A minibinder against a DUF1844 domain-containing protein

A proline, set between two asparagines in a loop, was the landmark of this site. Beside that loop ran helices bearing a patch of leucine, isoleucine and methionine, with charged residues at its rim. The target was a DUF1844 domain-containing protein from unclassified Candidatus Omnitrophota, possibly just one domain of it, and the binder was a helical miniprotein of 81 residues. Every structure and outcome here came from a model's prediction, and none from an experiment.

Target sequence: MDLHDKMGNTRSELEPNFSIFLTSLGMQAMIFLGEMPNPVNNETKLELARAKYMIDSIAMIRDKAKGNLSAEEQKLIDDILYGLRLKYAEKNK

Starting binder: SSERIRELIRTIREQIEDVREKYGDSSATRIAVLGLLILIEMLEELAEDEDLSEEEVDRRVDGIKNTADYLVRMLEEAFNQ

This is the structural model for those sequences.
Amino acid sequence: MDLHDKMGNTRSELEPNFSIFLTSLGMQAMIFLGEMPNPVNNETKLELARAKYMIDSIAMIRDKAKGNLSAEEQKLIDDILYGLRLKYAEKNK
Amino acid sequence: SSERIRELIRTIREQIEDVREKYGDSSATRIAVLGLLILIEMLEELAEDEDLSEEEVDRRVDGIKNTADYLVRMLEEAFNQ
């Protein structure tokens, strides 16, 4: 499991669920966008290529999960992508 | 230290209760709450790490606190539109 390792480790006794997984990816993208401080070291740095990779990964996940998401899950991933793409456009002028 | 970690966990739990009461079950609220829960998990893992210096723990606590404050502000801004 790689995402939580990048966040400084996780997962004592929580069961994985799709919404937590998506939100952790969204947070990583926001960190790469320089919009959110890195909670591990309290630093803010724009890494635009990494942000794009993460955003594209979330979009790929939405495409592959199409038809298999609850209404709540669908709304969550759509909202996450909308916000990330807006911030990405602001940073990628 | 351990006391700073436990105090921040308590603060974040209070933030979760407050934002749920104030903003309800909206998608923006749910995203913020999920983010805050992830930060609590990071704090719990930090509390178990006996190899870090007090300076390193303080730095991580500060980073997590700043990120929690960011999530709450982001939610507040979403409702001020």
């Amino acid at each position: 499991m790689d995402l939580h390792d990048k966040m400084g480790n996780t997962r004592s006794e929580l069961e994985p669920n799709f919404s937590i997984f998506l939100t952790s990816l969204g947070m990583q993208a926001m960190i790469f966008l320089g919009e959110m401080p890195n909670p591990v070291n309290n630093e803010t740095k724009l890494e635009l290529a990494r942000a794009k990779y993460m955003i594209d990964s979330i979009a790929m996940i939405r495409d592959k999960a199409k038809g298999n998401l609850s209404a709540e899950e669908q709304k969550l991933i759509d909202d996450i992508l909308y916000g990330l793409r807006l911030k990405y456009a602001e940073k990628n002028k | 230290s351990s006391e700073r970690i436990r105090e921040l966990i308590r603060t974040i739990r209070e933030q979760i209760e407050d934002v749920r009461e104030k903003y309800g079950d909206s998608s923006a609220t749910r995203i913020a709450v999920l983010g805050l829960l992830i930060l609590i998990e990071m704090l719990e893992e930090l509390a178990e790490d006996e190899d870090l210096s007090e300076e390193e723990v303080d730095r991580r606590v500060d980073g997590i606190k700043n990120t929690a404050d960011y999530l709450v502000r982001m939610l507040e801004e979403a409702f001020n539109q």

At the start, the binder's second helix lay along the target's helices and reached the loop proline, Pro39, while its third helix followed the loop from target Glu35 to Asn42. A script chose the edits, all in the binder, and each design was built on and compared with the current lead, initially the starting binder.

1. We began with p.Leu71Phe, which ranked worse. Leu71, in the third helix, had rested on target Met36. Phenylalanine kept the hydrophobic character but added a rigid ring, perhaps more than the space allowed. The model could not place the variant with confidence, so that remained a guess.

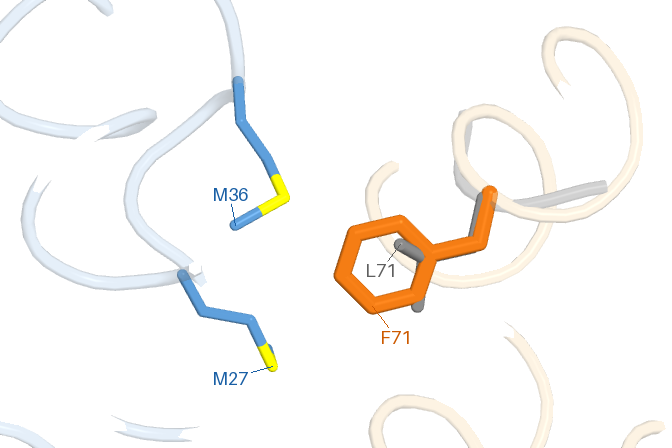
The p.Leu71Phe variant laid onto the earlier pose by target Met27 and Met36, with the old side chain gray, the new one orange and target residues blue. The close-ups each come from a single predicted structure, whose polar contacts are dashed; the text counts only contacts that most of the models share.

2. The edit p.Gly63Thr ranked worse as well. Gly63, also in the third helix, had only grazed target Pro39 and Asn42, and no reliable pose emerged with threonine. A glycine with so little contact might have looked like room to grow, but its lack of a side chain may have let the loop come close.

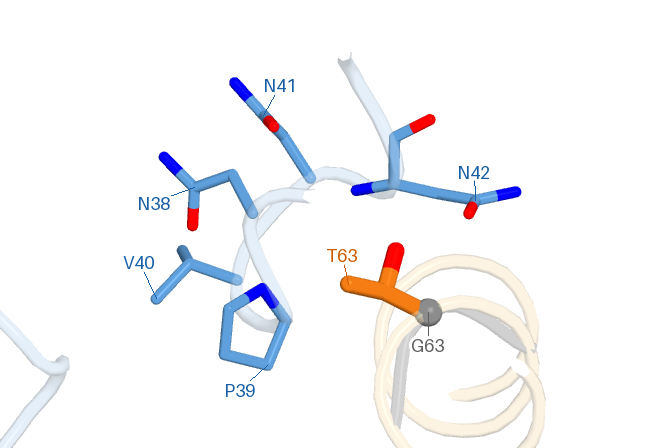
The p.Gly63Thr variant on the earlier pose, facing target Asn38 through Asn42.

3. Next door, p.Ile64Lys gave a design that ranked worse. Ile64 had lightly brushed target Pro39, and the lysine variant had no trustworthy pose. A charged tip was plausibly a poor partner for the proline's nonpolar ring.

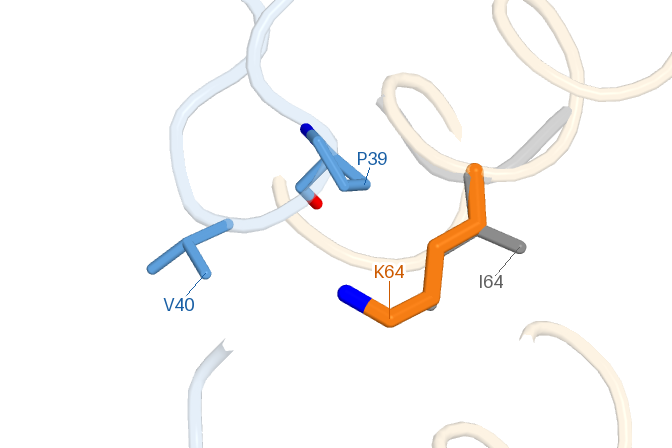
The p.Ile64Lys variant on the earlier pose, near target Pro39 and Val40.

4. With p.Thr67Tyr, the design ranked worse. Thr67, in the third helix, had packed against target Met36 and hydrogen bonded to the backbone of Pro37. The tyrosine variant's placement was uncertain, and a large ring so near the loop may simply not have fitted.

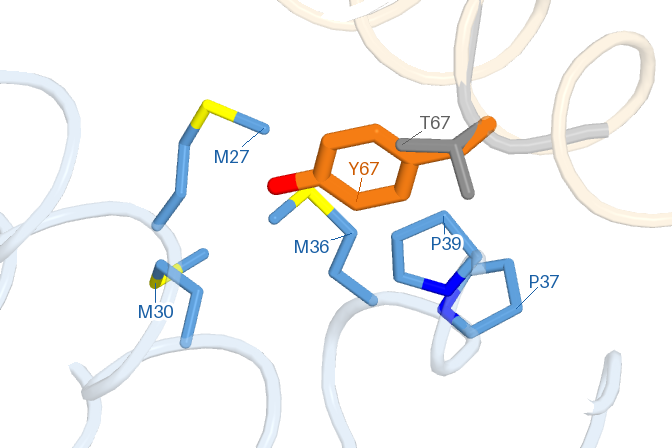
The p.Thr67Tyr variant on the earlier pose, among target Met27, Met36, Pro37 and Pro39.

5. Then came p.Ser27Thr, which ranked far better. Ser27, in the second helix, had hydrogen bonded to target Asp79. Threonine instead nestled against target Lys75, Leu76 and Asp79. Its extra methyl group probably suited a spot where a leucine and the carbon stem of a lysine offered nonpolar surface. This design became the current lead.

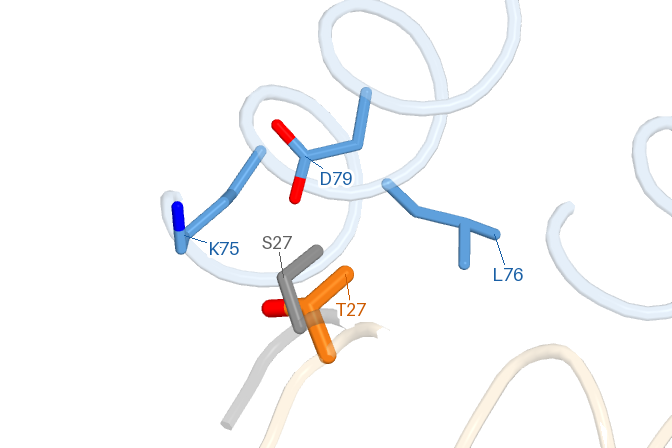
The p.Ser27Thr edit beside target Lys75, Leu76 and Asp79.

6. The design carrying p.Arg60Val ranked far worse. Arg60, in the third helix, had lain against target Val40, whereas valine only skimmed Pro39 and Val40. Binder Leu39 and Ile64 also lost their packing on target Pro39. Arginine's long stem seemed to supply a reach that valine lacked, helping to seat the whole loop.

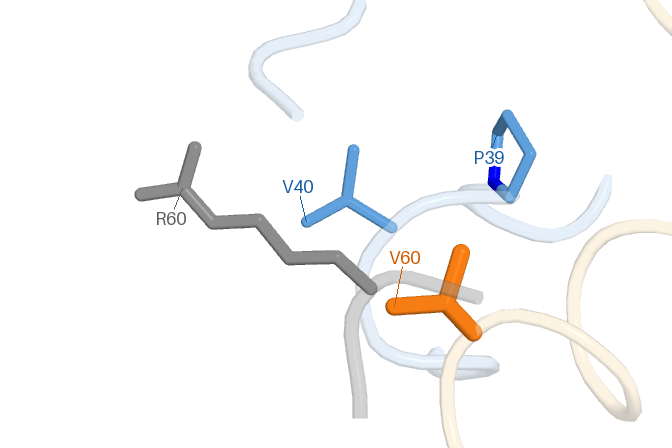
The p.Arg60Val edit next to target Pro39 and Val40.

7. In the first helix, p.Arg13Ser left the ranking about the same. Arg13 had made glancing contact with target Thr10 and Ser12, and serine made none that persisted. The position appeared peripheral, and the edit was not kept.

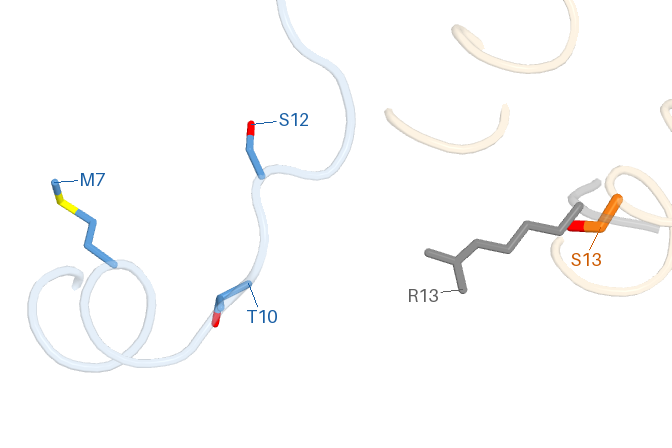
The p.Arg13Ser edit near target Met7, Thr10 and Ser12.

8. A charge reversal, p.Glu44Arg, ranked about level with the current lead. Glu44, in the second helix, had packed on target Arg11 and hydrogen bonded to the backbone of Ser12. Arginine leaned on target Glu13 and formed a salt bridge with it. One polar arrangement had apparently replaced another of similar worth, and Glu44 stayed.

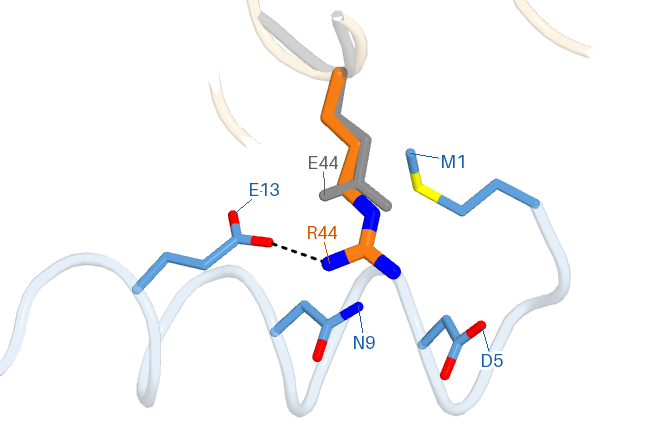
The p.Glu44Arg edit, with the old binder laid onto the new pose, near target Asp5, Asn9 and Glu13.

9. Two edits came together, p.Arg30Asn and p.Glu48Asp, and the pair ranked worse. In the second helix, Arg30 had packed against target Glu72 and made a salt bridge to it, while the shorter, neutral asparagine held no lasting contact. Binder Ile31 also slipped off target Ile80. Position 48 had no stable contact before or after, which made Arg30 the likelier loss, though neither edit was tested alone.

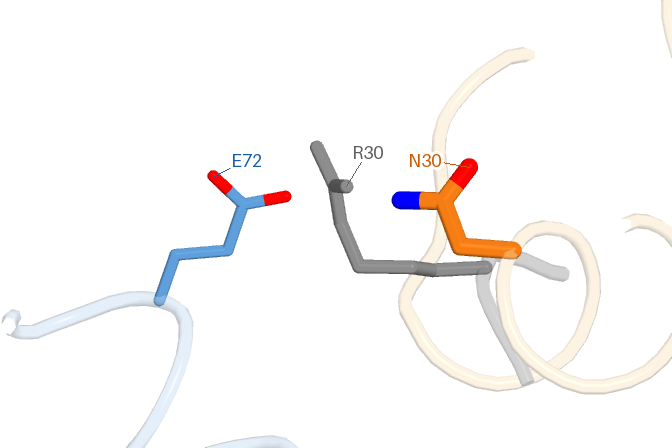
The p.Arg30Asn edit opposite target Glu72.

10. For p.Leu37Tyr, the ranking was far worse. Leu37, in the second helix, had made a hydrophobic contact with target Leu14. With tyrosine the model settled on no dependable pose. The bulkier ring and its hydroxyl may have fitted badly against the target or within the binder itself.

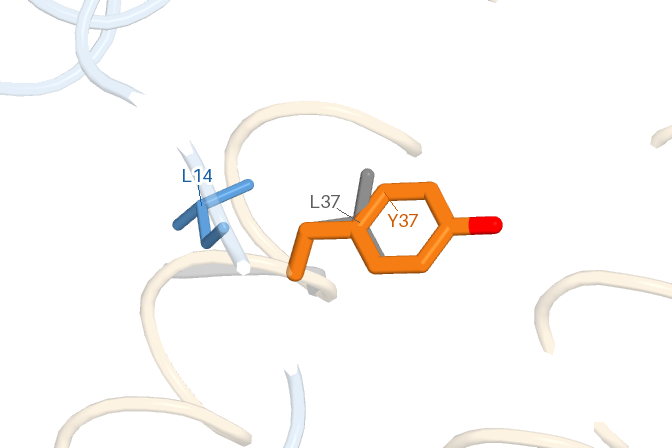
The p.Leu37Tyr variant on the earlier pose, beside target Leu14.

11. The edit p.Gly63Gln ranked far worse. In the current lead, Gly63 sat just within reach of target Asn38, Pro39 and Asn42. Glutamine might in principle have hydrogen bonded to those asparagines, but no convincing pose appeared. As with threonine, lack of room was a reasonable explanation.

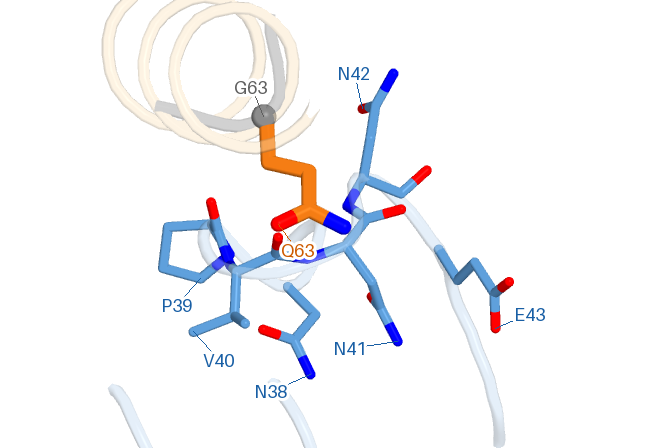
The p.Gly63Gln variant on the earlier pose, facing target Asn38 through Glu43.

12. After p.Arg59Gln, the design ranked much as before. Arg59, in the third helix, had rested on target Asn41, and glutamine hydrogen bonded to that residue's backbone. Binder Arg30 also picked up a hydrogen bond to target Ser19. The new bonds brought no evident advantage, and the current lead stood.

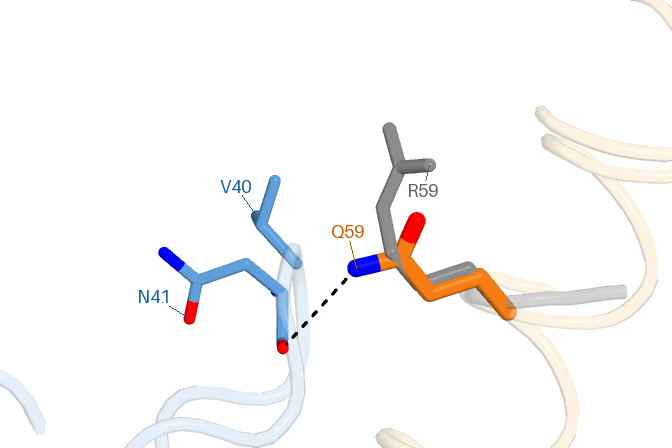
The p.Arg59Gln edit beside target Val40 and Asn41.

13. With p.Gly63His, the design ranked far worse. Glycine's faint contact with target Asn38, Pro39 and Asn42 gave way to a complex the model could not place reliably. Branched, flexible and aromatic side chains had now all fared badly here, suggesting that the loop needed the empty space.

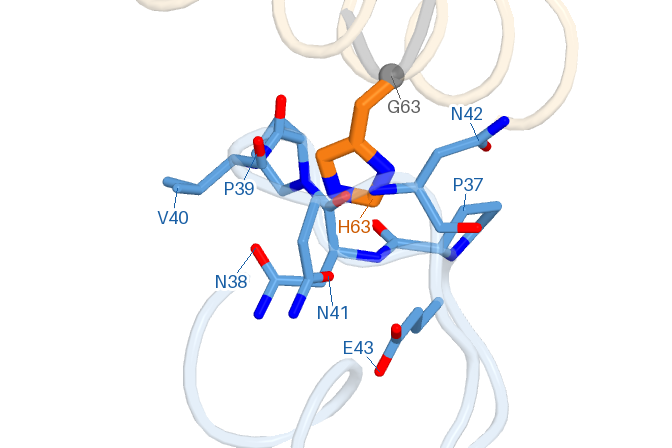
The p.Gly63His variant on the earlier pose, facing target Pro37 through Glu43.

14. Back in the second helix, p.Leu34Asn ranked better. Leu34 had packed on target Ser19, Thr23 and Leu76. Asparagine packed on Ile20 and Thr23, and added a hydrogen bond to Thr23. Giving up a leucine at an interface often costs something, but here the amide may have paid its way by partnering the threonine's hydroxyl. This design took over as the current lead.

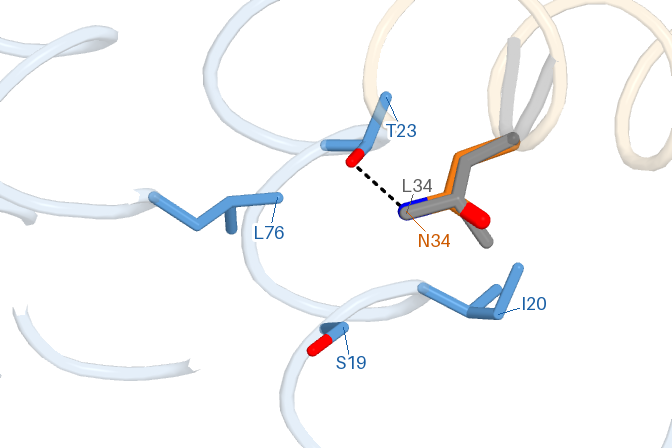
The p.Leu34Asn edit among target Ser19, Ile20, Thr23 and Leu76.

15. Combining p.Thr27Ser with p.Leu71Ile produced a design that ranked about the same. Serine kept the packing on target Lys75, lost that on Leu76, and went back to hydrogen bonding with Asp79. Ile71 pressed on target Met36, which Leu71 now only brushed. Elsewhere, binder Ile38 gained target Met27, while binder Arg60 lost target Val40. Gains may have offset losses, or threonine may have mattered less alongside Asn34. Neither edit was carried forward.

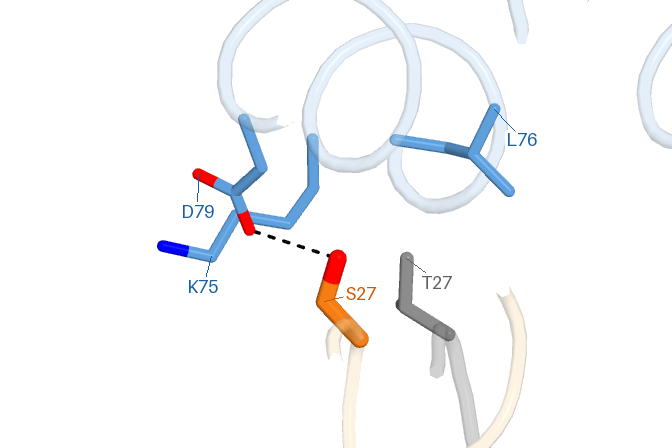
The p.Thr27Ser edit beside target Lys75, Leu76 and Asp79.

16. The p.Ile64Ser design ranked far worse. By now Ile64 packed against target Pro39, and serine left the pose in doubt. Since a long charged residue and a small polar one had both ranked worse, the position seemed to need nonpolar bulk.

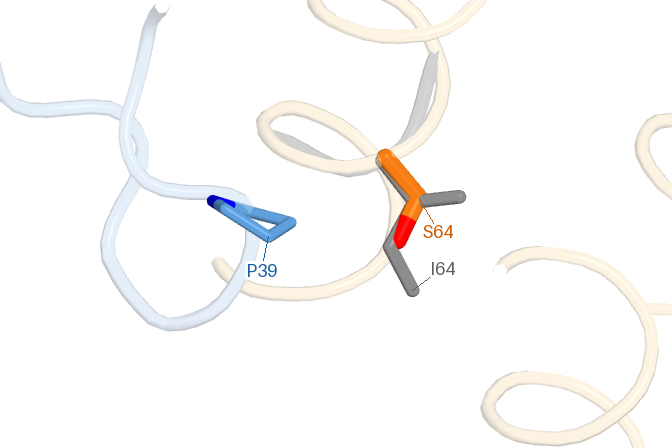
The p.Ile64Ser variant on the earlier pose, next to target Pro39.

17. Together, p.Arg30Leu and p.Ile40Leu ranked far worse. Leucine could not reproduce the salt bridge from Arg30 to target Glu72, while Ile40, in the same helix, had held no consistent target contact. No credible pose resulted. Both designs lacking Arg30 had ranked worse, which implicated that residue, but Leu40 might also have disturbed the binder's own packing.

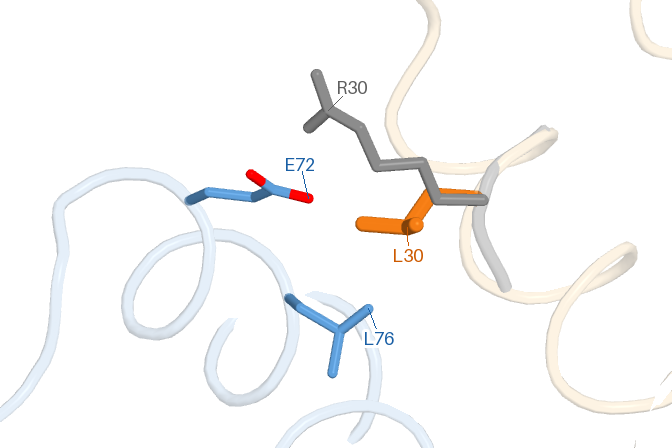
The p.Arg30Leu edit on the earlier pose, near target Glu72 and Leu76.

18. The pair p.Arg59Thr and p.Thr67Ala ranked better. Thr59 lay against target Asn41, as arginine had. Ala67 stayed on target Met36 but gave up the hydrogen bond to the Pro37 backbone, and binder Ile38 gained packing on target Met27. Smaller side chains may have let the surfaces settle together, consistent with the result for tyrosine at 67, though the credit could not be divided. Both edits entered the current lead.

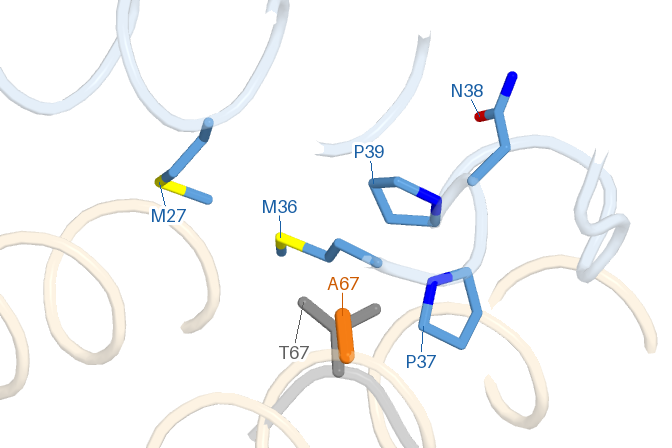
The p.Thr67Ala edit among target Met27, Met36, Pro37 and Pro39.

19. The edit p.Glu41Met made no real difference to the ranking. Glu41, in the second helix, had rested on target Leu14. Methionine might have seemed a natural partner for a leucine, yet it formed no enduring contact. The lost contact apparently mattered little, and Glu41 was retained.

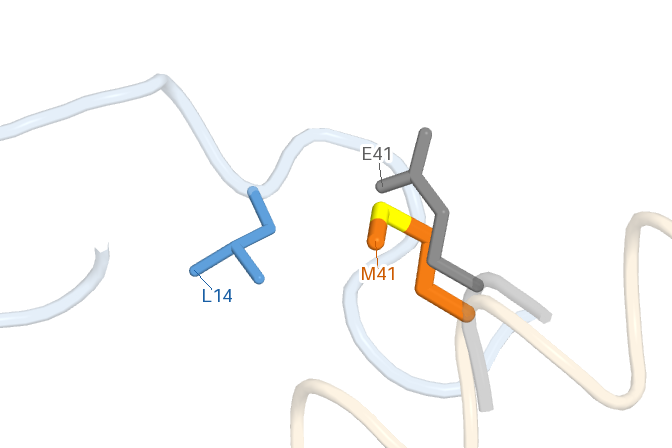
The p.Glu41Met edit near target Leu14.

The best design overall was design 18, carrying p.Ser27Thr, p.Leu34Asn, p.Arg59Thr and p.Thr67Ala. It ranked far better than the start, and its interface was predicted with confidence.

Final binder: SSERIRELIRTIREQIEDVREKYGDSTATRIAVNGLLILIEMLEELAEDEDLSEEEVDTRVDGIKNAADYLVRMLEEAFNQ

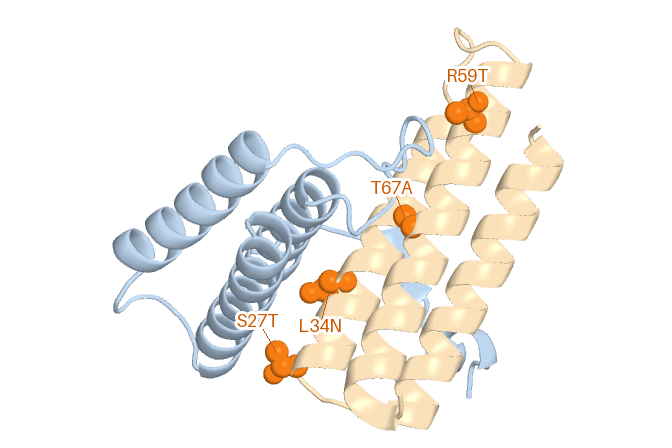
The whole final complex, with the target pale blue, the binder pale orange and side chains that differ from the start as orange spheres.

So what did this target want? Along its helices, the predictions favored a hydrophobic center, with binder Ile31 on target Leu76 and Ile80, and binder Ile38 on target Ile20, Thr23, Ser24 and Met27, although neither position was varied. Around that center they favored a small threonine at 27, an asparagine at 34 to hydrogen bond with target Thr23 and, on the evidence of paired edits, an arginine at 30 for target Glu72.

At the loop, the predictions favored nonpolar cover for target Pro39, supplied by binder Leu39, Met42 and Ile64, and the long Arg60 against target Val40. They favored glycine at 63, and alanine at 67 in company with threonine at 59. Binder Asn66 hydrogen bonded to target Asn42, binder Tyr70 and Leu71 covered target Met36, and binder Met74 met target Met30. Edits at 13, 41 and 44 changed little. What the predictions advised avoiding was added bulk at 63, a polar or charged residue at 64, a short valine at 60, and aromatic rings at 37, 67 or 71.